User: The target is the transferase hexapeptide (six repeat-containing protein) from Desulfopila aestuarii.

Target sequence: MADVEVRGAVIGLRSVIGAGTTINDSVLMGNDYYGTENNDGKRIPPGIGRNCHIEKAIIDKNVSIGDNCYVSPEGKTDGDFSLFCIRDGVIVIPKGTIIAAGTTL

Starting minibinder: GPEELEVEDQIYVATDSGDSPKEVAESLKKLLDRFFKVLKKLKEDSDDSFAKSLAKSYVDFLKDVEKYLKEIEKSS

In silico complex, binder last:
């Protein structure tokens, strides 16, 4: 069994989601391809890192989210932001977006 | 070590409703309908390529959802 908690959500094809991550009330559209390994064996995006929290989100294809990220519309109103937008209290992350490890949106 | 989740040739669905294929399908459709309304609002609020790219991704995603729904109907 995976060490990933998913509730009220759907996750698309070729997604890889790191251990310790929770995903609630979200649609992750998946990826056009799997990530690959670099020369030192680390996975090259796309994918969702370890120990993330994702809720109330639409995550488009080929998005890369590093370890220890927090993705939620909490505390924000609808609008356009640098890396995402919020509509009807749902955070929407565009195709190909890269979110560095340790980011709180 | 700790196990990651890999989603291969079938979408991964986790709903809060009951266990029957019909109940799962209903919950999935409600989730997708809610998020479809969000995508519609984005498209209405924007003329840029972002909204169009997202809509294209969503249409492709719905094909994967149809495949899933057909598979769980076979188990009922």
């Amino acid at each position: 069994m995976a060490d990933v908690e998913v509730r009220g959500a759907v996750i698309g094809l070729r997604s890889v989601i790191g251990a310790g991550t929770t995903i609630n009330d979200s649609v992750l559209m998946g990826n056009d391809y799997y990530g690959t390994e670099n020369n030192d064996g680390k996975r090259i995006p796309p994918g969702i890192g370890r120990n993330c929290h994702i809720e109330k989100a639409i995550i488009d294809k080929n998005v890369s989210i590093g370890d220890n990220c927090y993705v939620s519309p909490e505390g924000k109103t609808d609008g356009d932001f640098s890396l995402f937008c919020i509509r009807d209290g749902v955070i929407v992350i565009p195709k190909g977006t890269i979110i560095a490890a340790g980011t709180t949106l | 070590g700790p196990e990651e989740l890999e989603v291969e040739d079938q979408i991964y669905v986790a709903t809060d409703s009951g266990d029957s294929p019909k109940e799962v399908a209903e919950s999935l459709k409600k989730l997708l309908d809610r998020f479809f309304k969000v995508l519609k609002k984005l498209k209405e609020d924007s003329d840029d390529s972002f909204a169009k790219s997202l809509a294209k991704s969503y249409v492709d995603f719905l094909k994967d959802v149809e495949k899933y729904l057909k598979e769980i109907e076979k188990s009922s």

Model: All structures here are models, so every effect on binding is computed rather than measured.

User: What do S53P and L54R together do to predicted affinity?

Model: They leave it about the same, so the starting design remains the incumbent. In the binder's second helix, Pro53 loses serine's hydrogen bond to target Lys95. Leu54 rested against target Met29 and Asp60, whereas Arg54 forms a salt bridge with Asp60 but lies against the like-charged Lys95. Gains and losses may cancel.

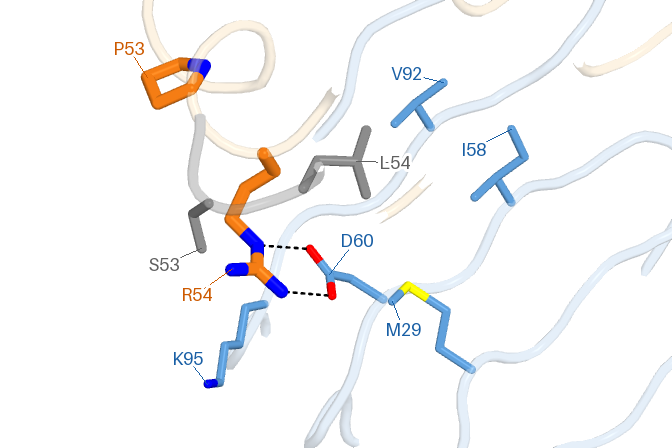
S53P and L54R near target Met29, Asp60 and Lys95, with old side chains gray, new ones orange and target residues blue. Throughout, dashed lines are the polar contacts of just the one model drawn; the description keeps to bonds found in a majority of the models.

User: Is the R34K variant predicted to strengthen or weaken binding?

Model: Neither, and the incumbent stays. Lysine keeps arginine's salt bridge from the first helix to target Asp25, so either positive side chain seems to serve.

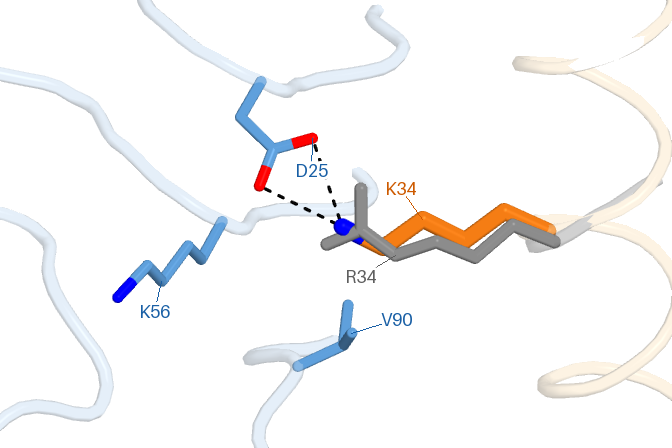
R34K beside target Asp25, Lys56 and Val90.

User: How would F50L change the interaction?

Model: It likely wouldn't, and it isn't kept. In the second helix, Phe50 lies against target Cys85 and Pro94. The smaller leucine retains only Pro94, suggesting the aromatic ring is dispensable.

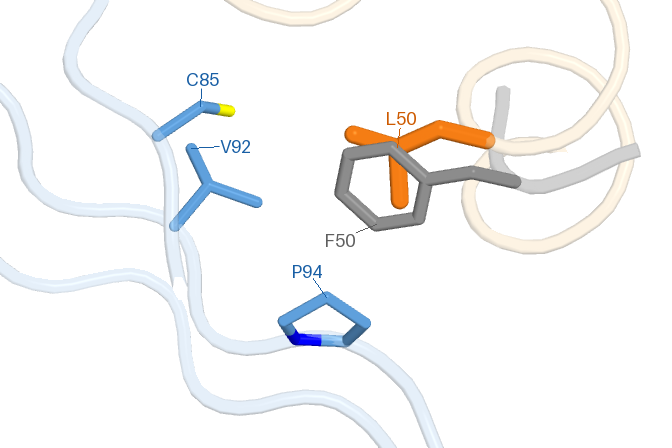
F50L near target Cys85, Val92 and Pro94.

User: True or false: the D45E variant is predicted to bind less tightly than the incumbent.

Model: False; predicted binding is roughly equal, so Asp45 stays. Both acids reach from the first helix to pair with target Arg87. Binder Lys41 gains a salt bridge to target Asp78, without evident benefit.

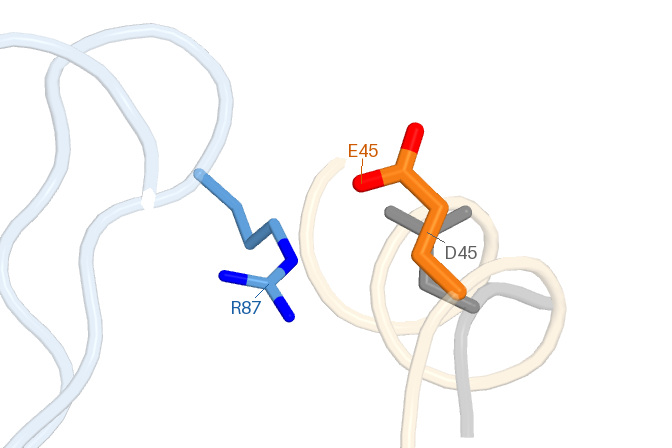
D45E beside target Arg87.

User: Describe how the A14I variant binds compared with the incumbent.

Model: It is predicted to bind much as the incumbent does, and is set aside. Either residue in this second-strand position touches target Val6 and makes backbone hydrogen bonds with Gly8 and Ala9. Those bonds need no particular side chain, which may explain the tolerance.

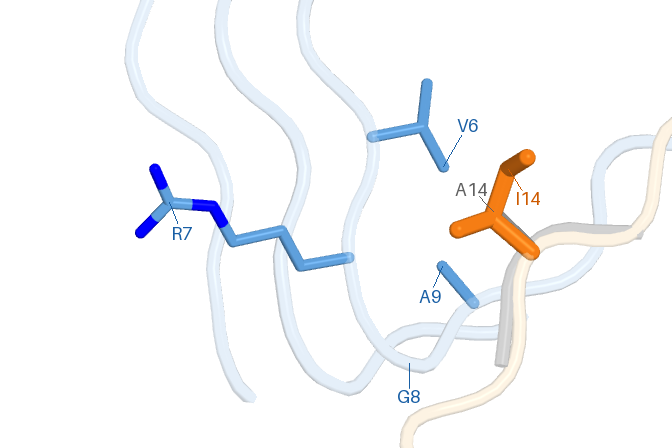
A14I along target Val6, Arg7, Gly8 and Ala9.

User: Could L5V with Q10V cost the binder some grip?

Model: Yes, the predicted grip loosens, and both are dropped. In the first strand, Leu5 nestles against target Ala2, Val4 and Ile17. The shorter valine keeps the backbone bond to Ile17 but packs against only Val4, and binder Glu3 trades its bonds to target Asp3 for one to Ala19. Loop position 10 only grazes the target with either residue. Lost hydrophobic packing is a plausible cause, though neither substitution is tested alone.

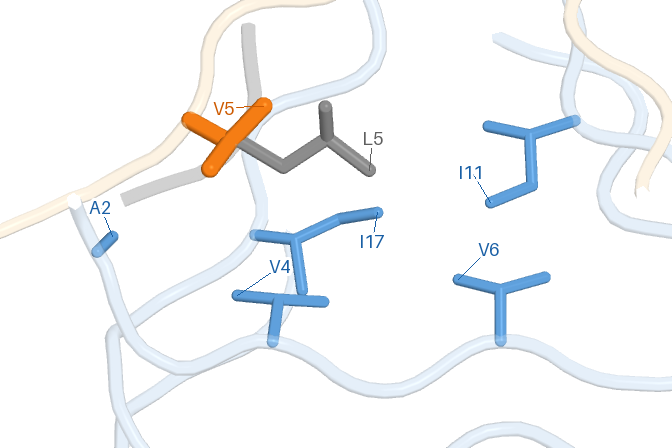
L5V among target Ala2, Val4, Val6, Ile11 and Ile17.

User: What does D64E do to affinity?

Model: It leaves predicted affinity alone, so the incumbent stands. Both acids lean from the second helix onto target Leu13, which offers no charge for a longer side chain to reach.

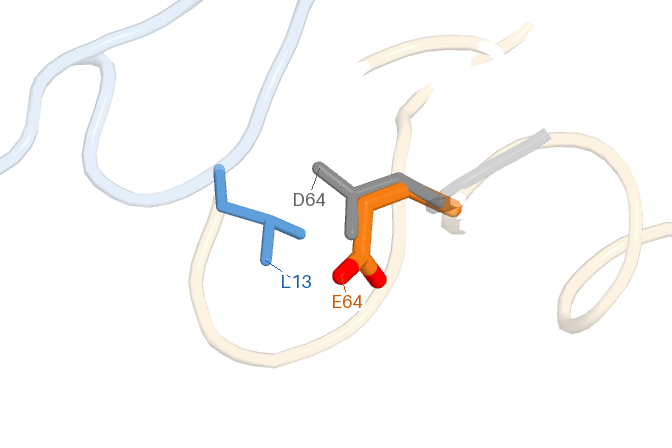
D64E beside target Leu13.

User: Is the variant with T15P and D16A predicted to strengthen or weaken binding?

Model: It is predicted to strengthen it, and becomes the incumbent. In the loop after the second strand, Thr15 hardly meets target Gly8, whereas Pro15 makes a backbone hydrogen bond with it. Ala16 gives up aspartate's salt bridge to target Arg7. Elsewhere, binder Leu31 gains contact with target Gly8 and Val10, and binder Phe50 with target Val92. Proline's rigidity may settle the loop, but either substitution could be responsible.

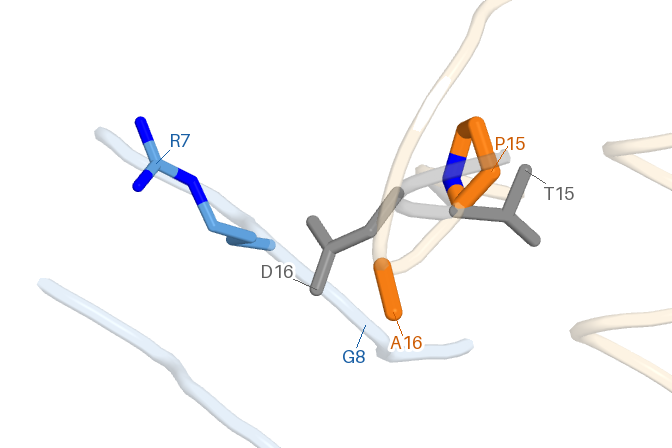
T15P and D16A beside target Arg7 and Gly8.

User: How would P2T with K37R change the interaction?

Model: It likely wouldn't, and neither is adopted. Near the binder's N-terminus, Thr2 adds a hydrogen bond from its backbone to target Asp3, which proline only brushed. In the first helix, Arg37 remains as marginal to target Asp88 as lysine was.

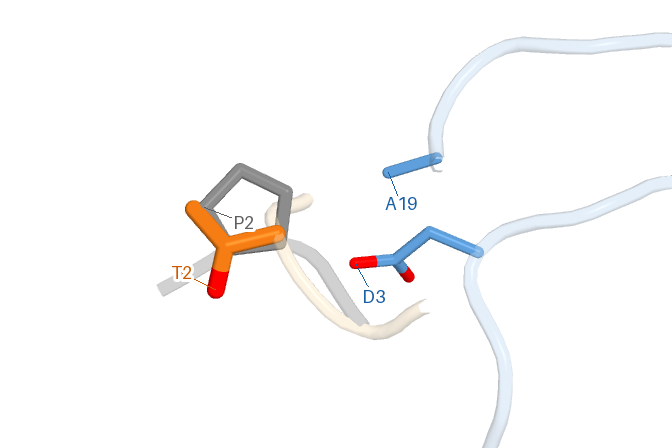
P2T near target Asp3 and Ala19.

User: True or false: the variant with A16R and K41E is predicted to bind less tightly than the incumbent.

Model: False; modelled binding is about equal, and the incumbent holds. Unlike alanine, Arg16 in the loop forms a salt bridge with target Asp25 and a hydrogen bond from its backbone to Arg7. In the first helix, Glu41 keeps lysine's contact with target Arg87 and bonds to the backbone of Asp88, but brings negative charge near Asp78 and Asp88. Repulsion may offset the new bonds.

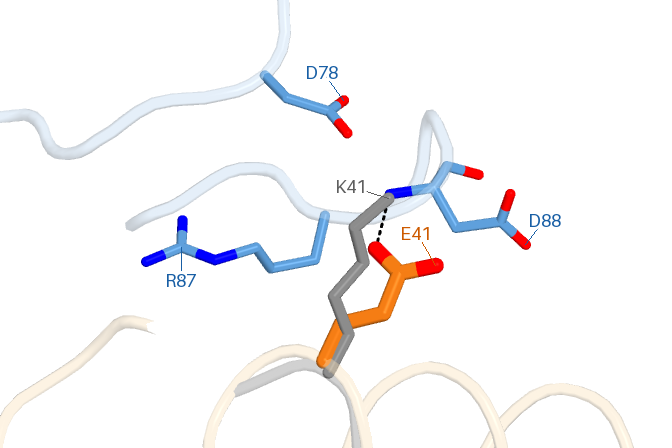
K41E among target Asp78, Arg87 and Asp88.

User: Describe how the E8R variant binds compared with the incumbent.

Model: Predicted binding is about the same, so Glu8 stays. This loop residue skims target Leu13, Arg14 and Tyr34, and arginine skims just Leu13 and Tyr34. Such light contact probably explains why reversing the charge matters little.

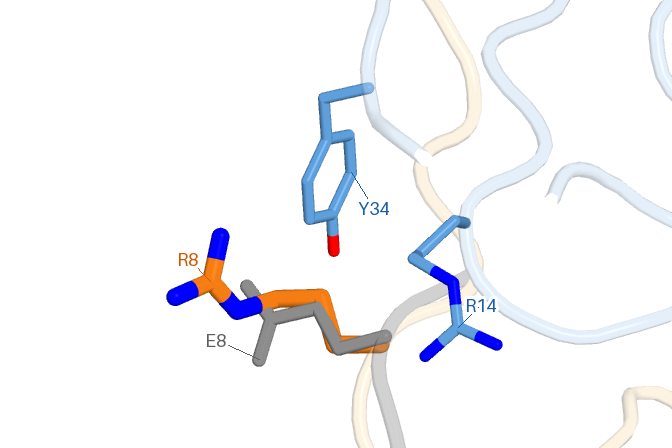
E8R near target Arg14 and Tyr34.

User: Could E6L cost the binder some grip?

Model: No, the modelled grip stays as before, and so does the incumbent. Glutamate and leucine both rest on target Val16 from the first strand. Glutamate's hydrocarbon stem may already supply what that contact needs.

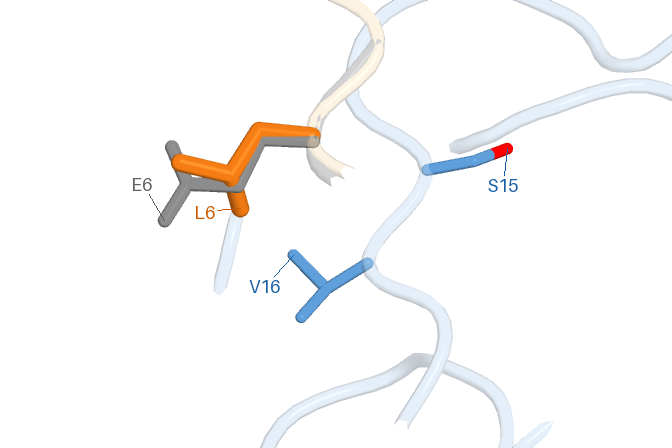
E6L beside target Ser15 and Val16.

User: What does V24A do to affinity?

Model: It raises predicted affinity, and this variant becomes the incumbent. Neither valine nor alanine at this first-helix position touches the target consistently. Binder Glu4 regains contact with target Val16, but that also happens in variants with no improvement, so the contacts don't explain the result. Alanine favors helices and might help the binder's own fold.

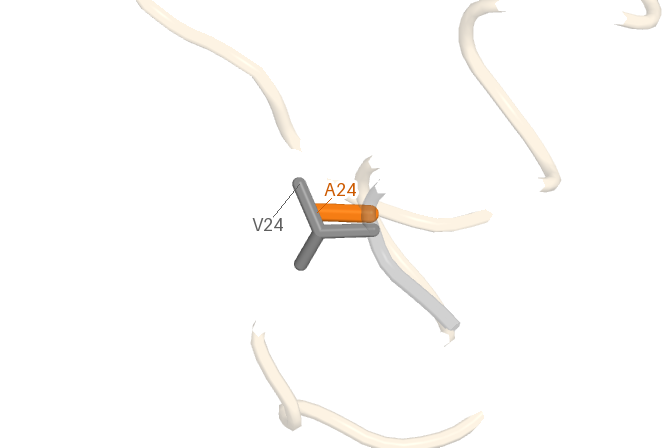
V24A, with no target residue close enough to be drawn.

User: Is the variant with L28F and F35M predicted to strengthen or weaken binding?

Model: It is predicted to weaken it greatly, and is discarded. Both first-helix positions keep their partners: target Val10 for residue 28, and target Val27, Met29 and Ile58 for residue 35. Binder Arg34 loses a hydrogen bond to the backbone of target Asp25, which hardly accounts for so large a drop. A bulkier ring at 28 or a flexible chain replacing the ring at 35 may fit this hydrophobic surface poorly, but their effects can't be separated.

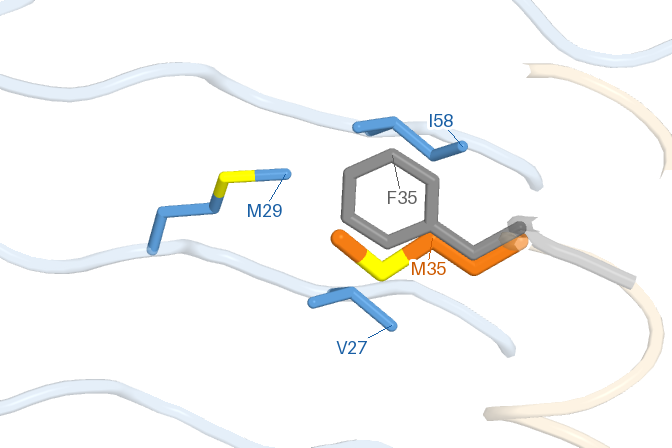
F35M against target Val27, Met29 and Ile58.

User: How would E3A change the interaction?

Model: It likely wouldn't, so Glu3 is retained. In the N-terminal loop, glutamate touches target Ala2 and hydrogen-bonds through its backbone to Asp3. Alanine keeps only glancing contacts, suggesting this end contributes little.

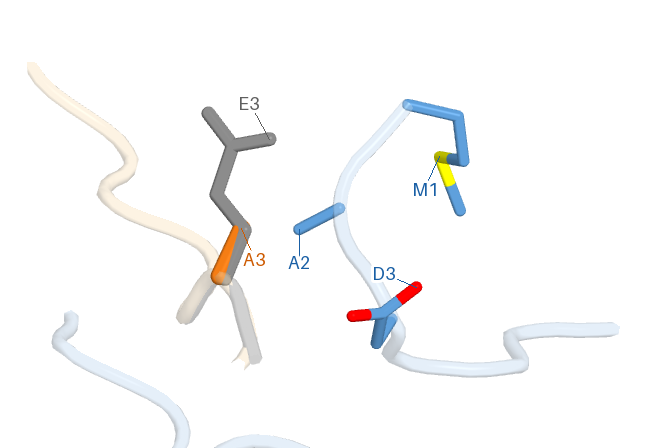
E3A near target Met1, Ala2 and Asp3.

User: True or false: the variant with E8D and Q10K is predicted to bind less tightly than the incumbent.

Model: False; computed binding is roughly equal, and the incumbent remains. Asp8 turns glutamate's light loop contacts into hydrogen bonds with target Tyr34 and the backbone of Arg14, while Lys10, like glutamine, only brushes target Leu13. Binder Val7 and Ile11 lose contact with target Gly12 and Leu13 respectively, perhaps cancelling any gain.

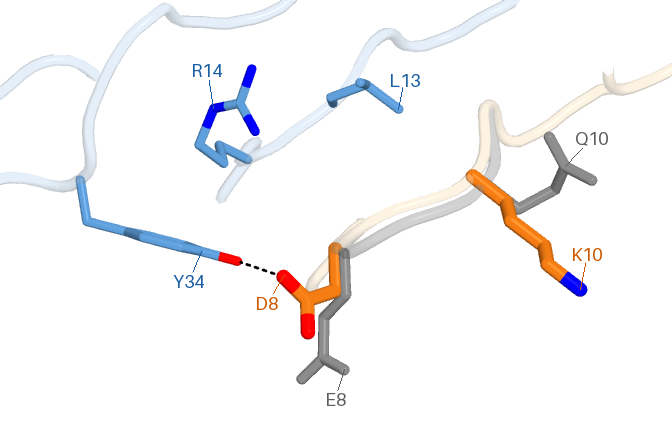
E8D and Q10K near target Leu13, Arg14 and Tyr34.

User: Which design is best overall, and what does this target want?

Model: The best predicted binder carries T15P, D16A and V24A: GPEELEVEDQIYVAPASGDSPKEAAESLKKLLDRFFKVLKKLKEDSDDSFAKSLAKSYVDFLKDVEKYLKEIEKSS

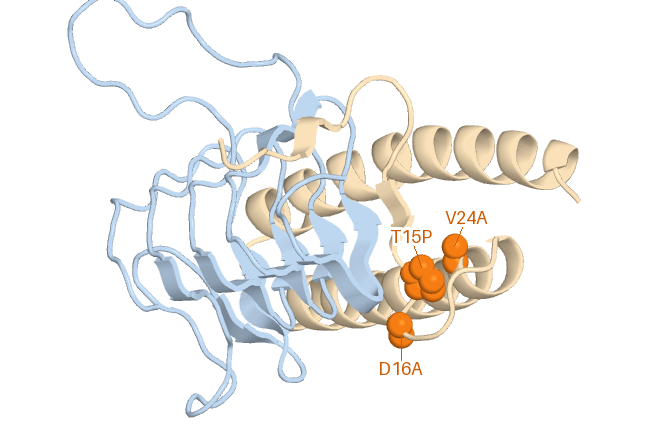
The final complex, with the target pale blue, the binder pale orange and side chains that differ from the start as orange spheres.

The predictions favor backbone pairing backed by hydrophobic packing. Binder Leu5, Val7, Tyr12, Ala14 and Pro15 hydrogen-bond to the target's backbone, with Leu5 also covering target Val4 and Ile17. From the helices, Leu28, Leu31, Phe35, Val38 and Phe61 supply nonpolar side chains to a surface formed by target Val10, Val27, Met29, Ile58 and Val90.

Around these, the models accept either positive residue at binder position 34 for target Asp25, and either acid at 45 for target Arg87. They favor Pro15 with Ala16, and alanine at 24, away from the interface. Extra salt bridges and peripheral hydrogen bonds bring no clear predicted gain by themselves. The combinations to avoid are L5V with Q10V and, above all, L28F with F35M, so the safer course is to keep leucine at 5 and 28 and phenylalanine at 35.